Designing a binder for an NYN domain-containing protein, one variant at a time

The target is an NYN domain-containing protein from Agaricomycetes.

Target sequence: MSSPAASTNNFAAEPRVGILAEPRVGIFWDYENCPTPAGVPGYIVAERIRDAAHKFGPISIFKAYLELSTVNITPKMINLRSELQSSGVSLTDCPRAPNRKDVVDKMLLVDMLAFAMDNPAPAVIMLISGDRDFAYAVSVLRHRKYDVVLVIPPQDAHITLRSQATVALDWRFDILNQDNPPVNGRRR

Starting binder: MADLEKLFSFDGVQIYRDGDTYYARPYDSDRFEELDPETASRNYFGRYPEFRFMLRAYGLDPLLRGAR

Folding the sequences together gives this model.
Amino acid sequence: MSSPAASTNNFAAEPRVGILAEPRVGIFWDYENCPTPAGVPGYIVAERIRDAAHKFGPISIFKAYLELSTVNITPKMINLRSELQSSGVSLTDCPRAPNRKDVVDKMLLVDMLAFAMDNPAPAVIMLISGDRDFAYAVSVLRHRKYDVVLVIPPQDAHITLRSQATVALDWRFDILNQDNPPVNGRRR
Amino acid sequence: MADLEKLFSFDGVQIYRDGDTYYARPYDSDRFEELDPETASRNYFGRYPEFRFMLRAYGLDPLLRGAR
Repeated sequence: MSSPAASTNNFAAEPRVGILAEPRVGIFWDYENCPTPAGVPGYIVAERIRDAAHKFGPISIFKAYLELSTVNITPKMINLRSELQSSGVSLTDCPRAPNRKDVVDKMLLVDMLAFAMDNPAPAVIMLISGDRDFAYAVSVLRHRKYDVVLVIPPQDAHITLRSQATVALDWRFDILNQDNPPVNGRRR
Repeated sequence: MADLEKLFSFDGVQIYRDGDTYYARPYDSDRFEELDPETASRNYFGRYPEFRFMLRAYGLDPLLRGAR
């Protein structure tokens, strides 16, 4: 008639219902498009990027793409690299050969799509670049229900890229906490 | 302006907060337009779909009550 109780030796916490409550965020920073400004330490800029990204969820990946190996090394560049790395930014070396000017775009693109493969939607991709070569990838991500937060002054992003993103944030106002200079607006 | 909190921007419009009051400022202007939920809904949500996305990200529920 009666059955014994189920397992009597369950000291582990019950498994969570199988997903986190907040979408994961991946940050892909095309450094040349939005370099750290003079006089601002790299760790401050990284902190501001992180603070903006945290509005959308916990950060799974924070990568910056820049040439590490071919520039005359200055003390400022050594300090910059150290400040970014100590702030949790993974630096991806993108060497520029004279006839290979698209290396940054390809590495960033692959990493962005790999993040999407590893993190099912909903998830957020923060793309710090205005390069129109990303527009198709962004449109595909949007069709697959990923959100893409584009970071660059919106007037500097190609309209094809900007129109595909979920939102375009201003590098100076939203990240660097700077006022935009007064200009006659050119909306394209 | 000394008391205004910068929140975020989109498409050349900057959003600020002072206590319970929200303001929009075009970046080439000295003028601030006060936002309430009805003004945000009428003037911004249809033209700027990213605005609703940002309001949710920032937890600005009072302005979202004007959205439909």

The structures and the binding outcomes described here all came out of computer models; none was measured in a laboratory.

The first variant, made on the starting design as the parent, carried K6E+E50Y. In the parent, the binder's K6, on its first strand, packed against the target's F173 and formed a salt bridge with the target's D179. The binder's E50, on its second helix, packed against the target's V167. What K6E+E50Y was predicted to do to binding was weaken it, by a large margin, and the parent stayed in place. The model no longer placed the binder confidently, so there were no new contacts to read. A likely contributor is charge: K6E set a negative side chain near the negative D179. E50Y changed at the same time, so the blame can't be assigned.

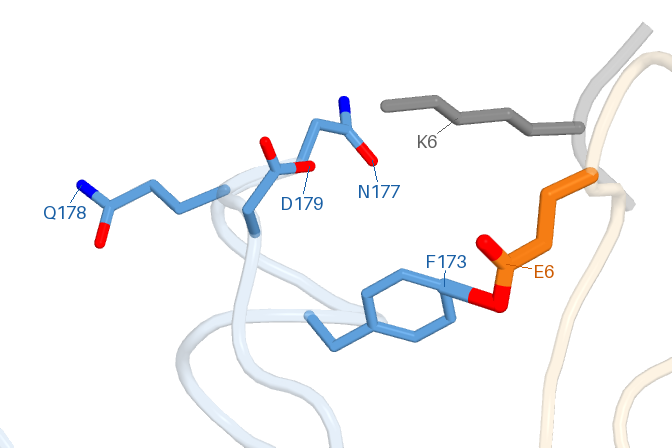
Close-up of K6E, with the old side chain in gray, the new one in orange and the target's F173, N177, Q178 and D179 in blue. Each close-up shows one of several predicted models, with close polar atoms joined by dashes; the text follows the consensus of the predictions, so the two can differ.

The second variant combined Q14R+R31E+F32Y+R47N. The binder's Q14, on strand 2, lay against the target's F173; the other three residues had no steady contact with the target. All told, this variant was predicted to bind the target more strongly, and it became the new parent. R14 still packed on F173, and the other three positions still showed no steady contact. The listed contacts therefore don't explain the gain, and any of the four substitutions could have contributed.

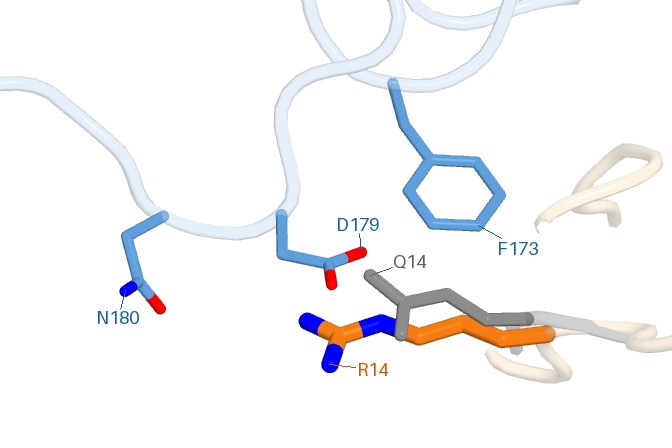
Close-up of Q14R, with the target's F173, D179 and N180 drawn.

Next came D28K+Y48L+E50N+A67V. Only E50 had been touching the target, through V167. Modelled in complex with the target, this variant was seemingly a stronger binder, and it was carried forward. The side chain of N50 now hydrogen-bonded to the backbone of the target's T166 and packed on that residue. The pose also shifted: the binder's L4 now packed on the target's R187, F10 reached V167, and D18 formed a salt bridge with R187. A neutral, polar asparagine probably suits the spot beside T166, but the shift and the three other substitutions keep that from being proven.

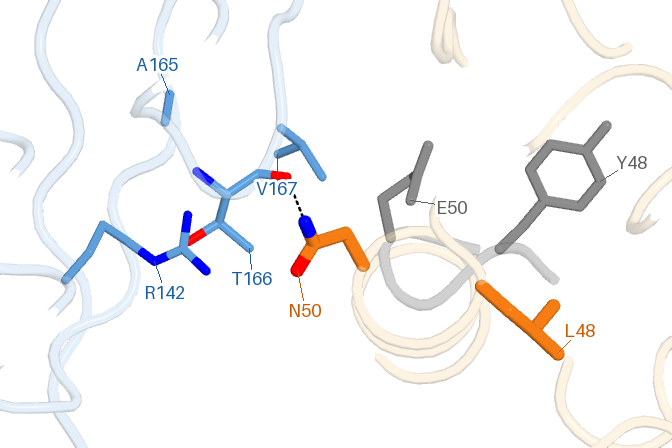
Close-up of E50N and Y48L, with the target's R142, A165, T166 and V167 drawn.

The following variant carried S9F+D11P+Y16F+E34Q. In the parent, the binder's S9 hydrogen-bonded to the target's D174 through both its backbone and its side chain. Y16 packed on the target's F173 and P181, E34 paired backbone to backbone with the target's R188, and D11 had no steady contact. What the four substitutions were predicted to do to binding was weaken it severely, so the parent was kept. No confident placement survived. S9F probably hurt, since phenylalanine is much bulkier than serine and its side chain cannot hydrogen-bond, though it was not tested alone.

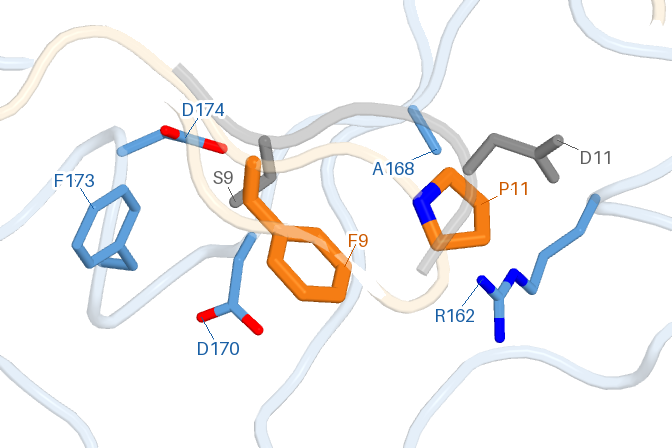
Close-up of S9F and D11P, with the target's R162, A168, D170, F173 and D174 drawn.

Another variant joined K6F+D11T+Y16F+F53M. By now the binder's K6 packed on the target's F173 and N177, and its side chain hydrogen-bonded to the backbone of N177 and Q178. Y16 lay against F173 and P181, while D11 touched nothing steadily. On helix 2, the binder's F53 was packed among five target residues: F56, D147, V149, T166 and V167. All told, this variant was predicted to bind the target far more weakly, and the parent stayed. The model lost its confident pose. One plausible reason is that methionine gave up the aromatic ring that had filled the pocket around F53, but three other changes came with it.

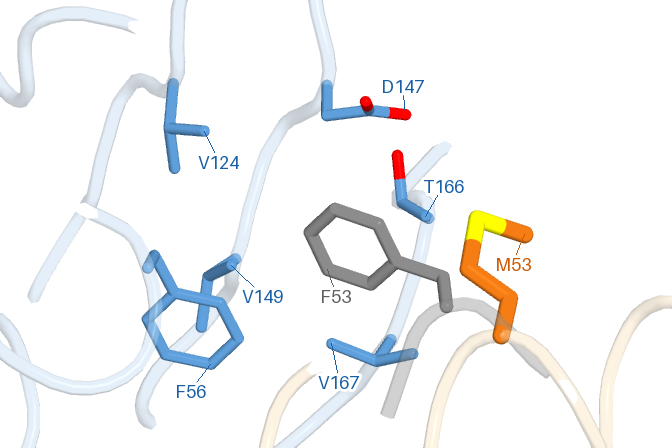
Close-up of F53M, with the variant laid onto the earlier design's pose and the target's F56, V124, D147, V149, T166 and V167 drawn.

F8L+Y16R+R25K+N50D came next. The binder's F8 made only slight contact with the target's F173 and D174, and R25 only grazed D179, P181 and P182. Y16 packed on F173 and P181, and N50 held its hydrogen bond to the backbone of T166. Modelled in complex with the target, this variant was seemingly a much weaker binder, and it was set aside. Again the binder had no reliable placement. N50D may have contributed by putting a negative charge where a neutral side chain had fitted, but the result belongs to all four substitutions.

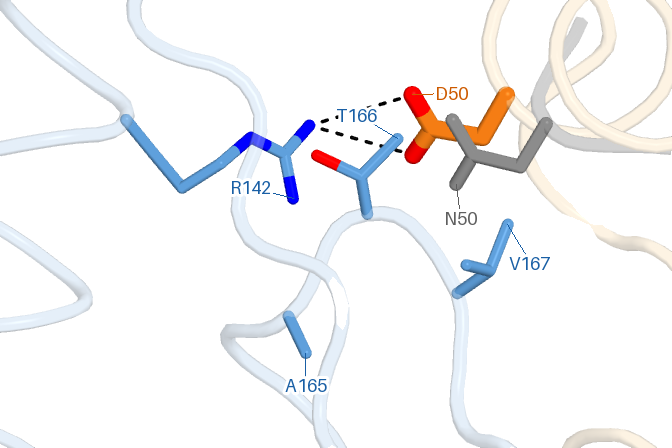
Close-up of N50D, with the target's R142, A165, T166 and V167 drawn.

A smaller variant paired K6I+T39V. The binder's K6 was still packing on the target's F173 and N177 and hydrogen-bonding to the backbone of N177 and Q178; T39, on helix 1, had no steady contact. What K6I+T39V was predicted to do to binding was weaken it, again by a lot, and the parent was unchanged. With no confident pose, the contacts can't show which substitution mattered.

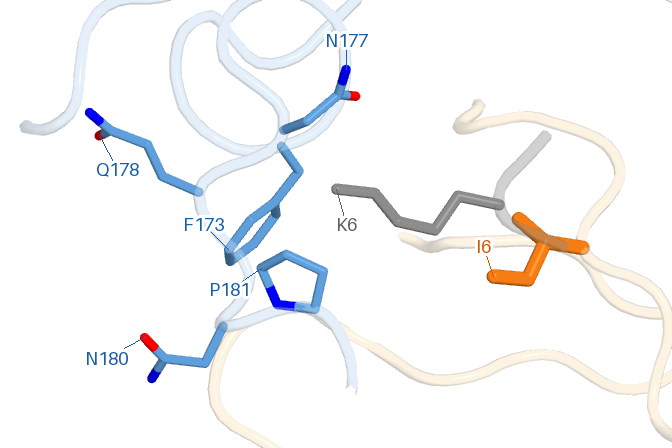
Close-up of K6I, with the target's F173, N177, Q178, N180 and P181 drawn.

Position 6 changed again in K6Y+Y32F+E33I+A57R. K6 had the contacts just described. The binder's Y32, on strand 4, packed along the target's P181, P182, G185, R186 and R187 and paired through its backbone with R186 and R188. E33 made slight contact with R188, and A57, on helix 2, packed on the target's K55 and F56. All told, this variant was predicted to bind the target far more weakly, and it was dropped. No trustworthy pose remained. A57R is one suspect, because it brought a large, positive side chain up to the positive K55.

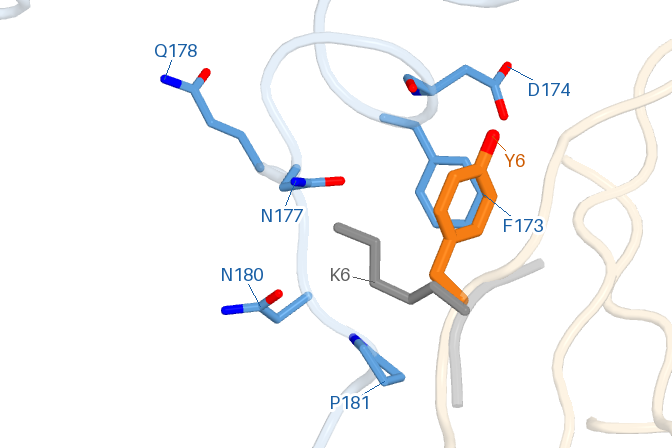
Close-up of K6Y, with the variant laid onto the earlier design's pose and the target's F173, D174, N177, Q178, N180 and P181 drawn.

K6I then returned with a different partner, as K6I+S41L. The binder's S41, on helix 1, had no steady contact with the target. Modelled in complex with the target, this variant was seemingly a weaker binder, though not drastically so, and the parent held. I6 still packed on the target's F173 and N177 but lost the lysine's hydrogen bonds. Whether that loss or S41L lowered the prediction can't be separated.

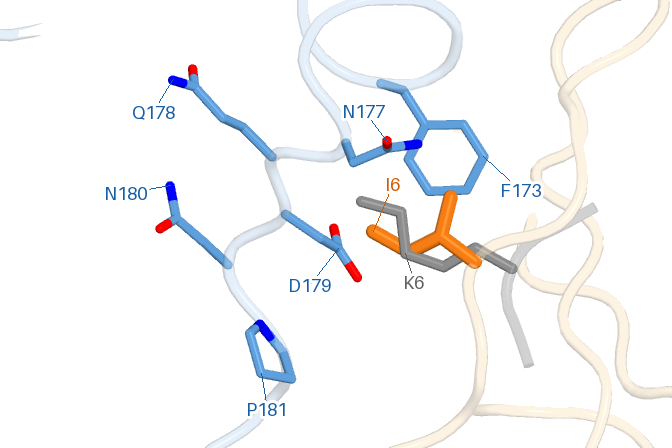
Close-up of K6I, with the target's F173, N177, Q178, D179, N180 and P181 drawn.

The same substitution appeared once more in K6I+Y27A. The binder's Y27, in a loop, had packed on the target's N180 in the starting design but had no steady contact in this parent. What K6I+Y27A was predicted to do to binding was strengthen it, and the pair was carried forward. I6 packed on the target's F173 and D179, while A27 touched nothing steadily. Greasy isoleucine plausibly suits the aromatic F173, yet K6I had come out weaker in two other pairings, so the partner substitution seems to matter in a way the contacts don't show.

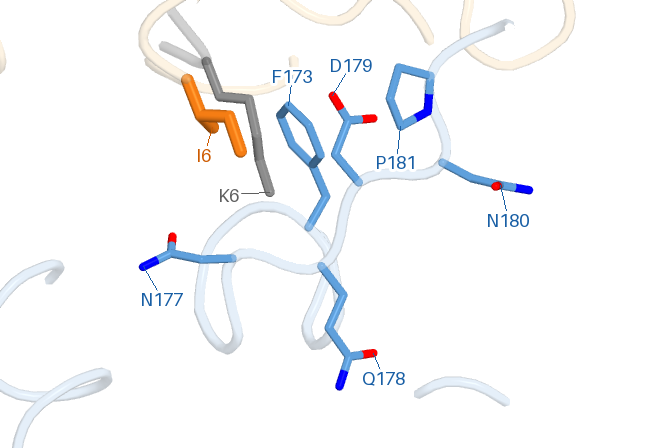
Close-up of K6I, with the target's F173, N177, Q178, D179, N180 and P181 drawn.

On this new parent, a variant carried M1F+S9Y+Y23D+D30F. The binder's M1 made slight contact with the target's V183. S9 packed on F173 and kept its hydrogen bonds to D174, Y23 packed on R187, and D30 packed on P182 while pairing backbone to backbone with R186. All told, this variant was predicted to bind the target far more weakly, and the parent remained. The confident pose was gone. Bulk at position 9 is a reasonable suspect, since tyrosine is far larger than serine, though three other contacting residues changed too.

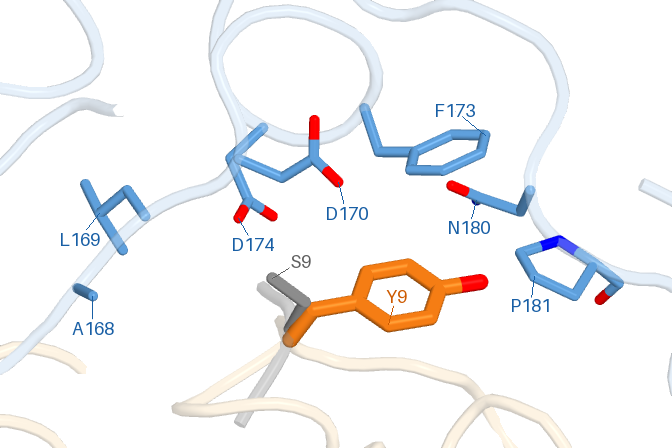
Close-up of S9Y, with the target's A168, L169, D170, F173, D174, N180 and P181 drawn.

Y44F+Y58F followed, removing a hydroxyl group from each of two binder tyrosines. Y44, on helix 1, had no steady contact; Y58, on helix 2, packed on the target's K55. Modelled in complex with the target, this variant was seemingly a stronger binder, and it became the parent. F58 still packed on K55 and F44 still touched nothing steadily, so the contacts don't account for the gain. They suggest only that the hydroxyl on Y58 was not needed there.

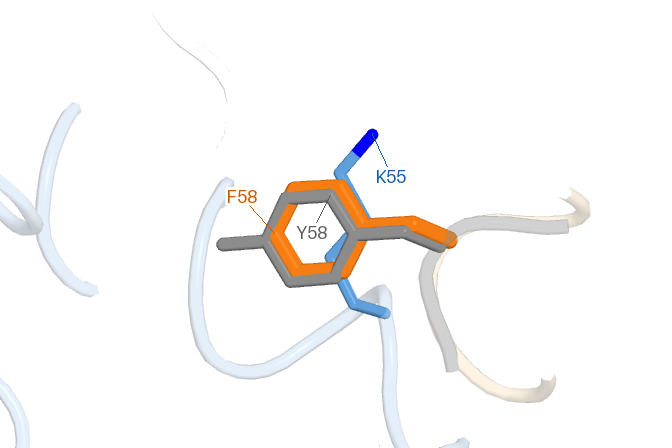
Close-up of Y58F, with the target's K55 drawn.

I6K+E31R+Y32F+N50E restored three residues from the starting design, K6, R31 and F32, along with its E50. In the parent, the binder's I6 packed on the target's F173 and N177, E31 formed a salt bridge with R188, Y32 packed on P182, G185 and R187 and paired through its backbone with R186 and R188, and N50 held T166. What this combination was predicted to do to binding was weaken it greatly, so the parent stood. K6 touched F173, N177 and D179 and hydrogen-bonded to the backbone of N177, and M54 gained L169. But positions 31 and 32 lost their steady contacts, E50 only grazed T166 and V167, and the contacts of L4, F10 and D18 disappeared. E31R probably did harm by facing the positive R188 with another positive charge.

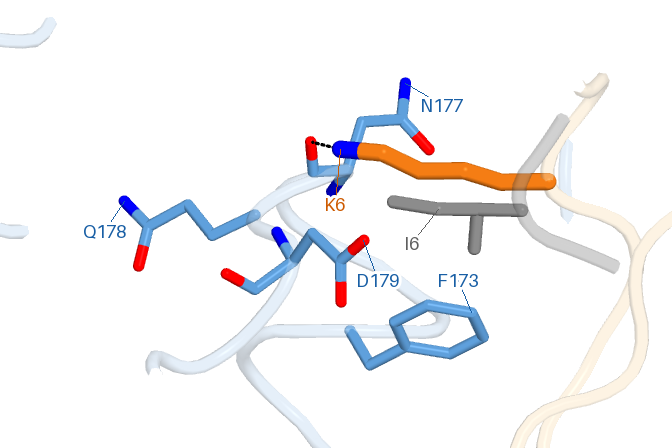
Close-up of I6K, with the target's F173, N177, Q178 and D179 drawn.

G12V+R14F+Y23F+F58H was tried on the same parent. The binder's R14 packed on the target's F173 and formed a salt bridge with D179; Y23 packed on R187, F58 packed on K55, and G12 had no steady contact. All told, this variant was predicted to bind the target far more weakly, and it was not kept. The binder could not be placed with confidence. R14F removed the positive charge paired with D179, which may be part of the reason.

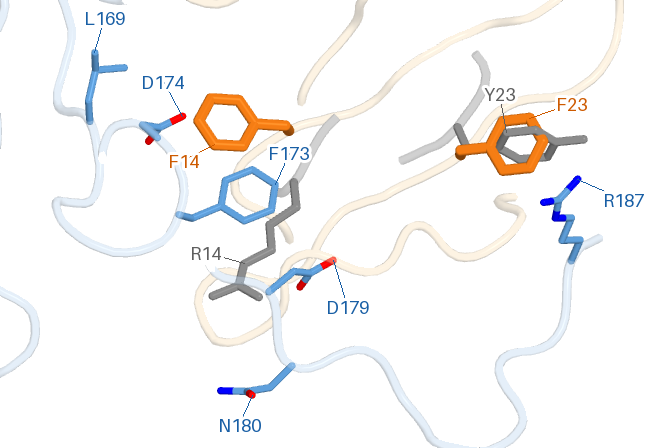
Close-up of R14F and Y23F, with the variant laid onto the earlier design's pose and the target's L169, F173, D174, D179, N180 and R187 drawn.

L4F+R14F+D18L+D30T also started from that parent. The binder's L4 packed on the target's R187, R14 and D18 formed salt bridges with D179 and R187, and D30 packed on P182 and paired through its backbone with R186. Modelled in complex with the target, this variant was seemingly a much weaker binder, and the parent was retained. No confident pose was left. The loss of two charged side chains, each paired with an opposite charge on the target, offers a plausible explanation.

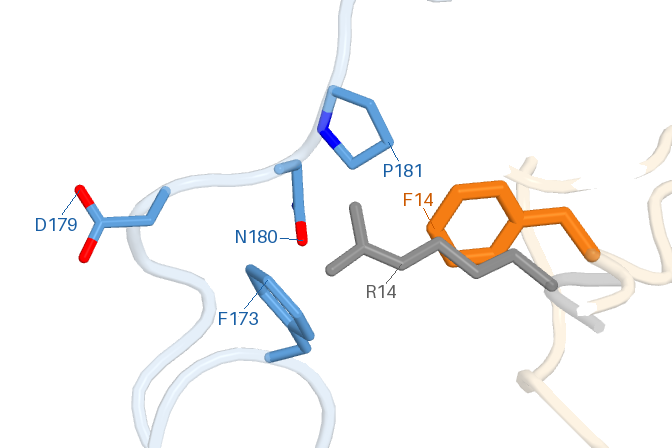
Close-up of R14F, with the target's F173, D179, N180 and P181 drawn.

The best design overall was therefore the one that gained Y44F+Y58F, predicted to bind far more strongly than the starting design.

Best design: MADLEILFSFDGVRIYRDGDTYYARPAKSDEYEELDPETASRNFFGNLPNFRFMLRAFGLDPLLRGVR

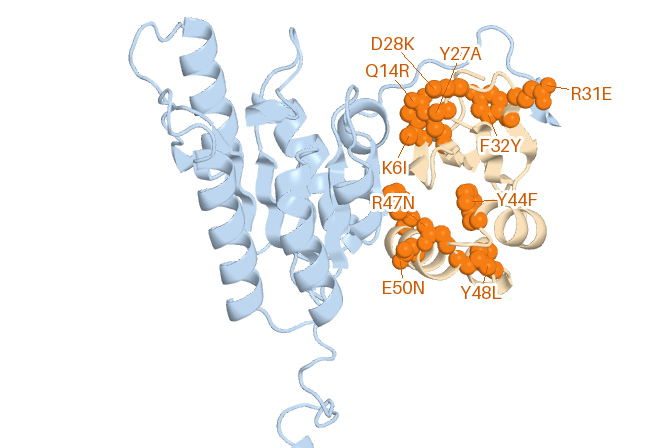
The whole final complex, with the target in pale blue, the binder in pale orange and the side chains that differ from the start shown as orange spheres.

The predictions favor a binder that meets this target with three kinds of side chain. Around the target's F173 and D174, they favor a small serine at position 9, an arginine at 14 that can also pair with D179, and a tyrosine at 16. Position 6 is less settled: isoleucine is in the best design, but its effect varied with its partners. Phenylalanine, tyrosine and glutamate there appeared only in failed combinations.

Along the target's arginine-rich strand, the favored residues are acids, D18 opposite R187 and E31 opposite R188, with Y32 packing alongside. On helix 2, the model favors asparagine at 50 beside T166, phenylalanine at 53 in its pocket, and small alanine at 57 near K55 and F56.

What to avoid follows from the same map: bulk at position 9, like charges facing D179 or the arginines, and acids at position 50. Most of these substitutions were tested in groups, so they are well-supported suspicions rather than isolated effects.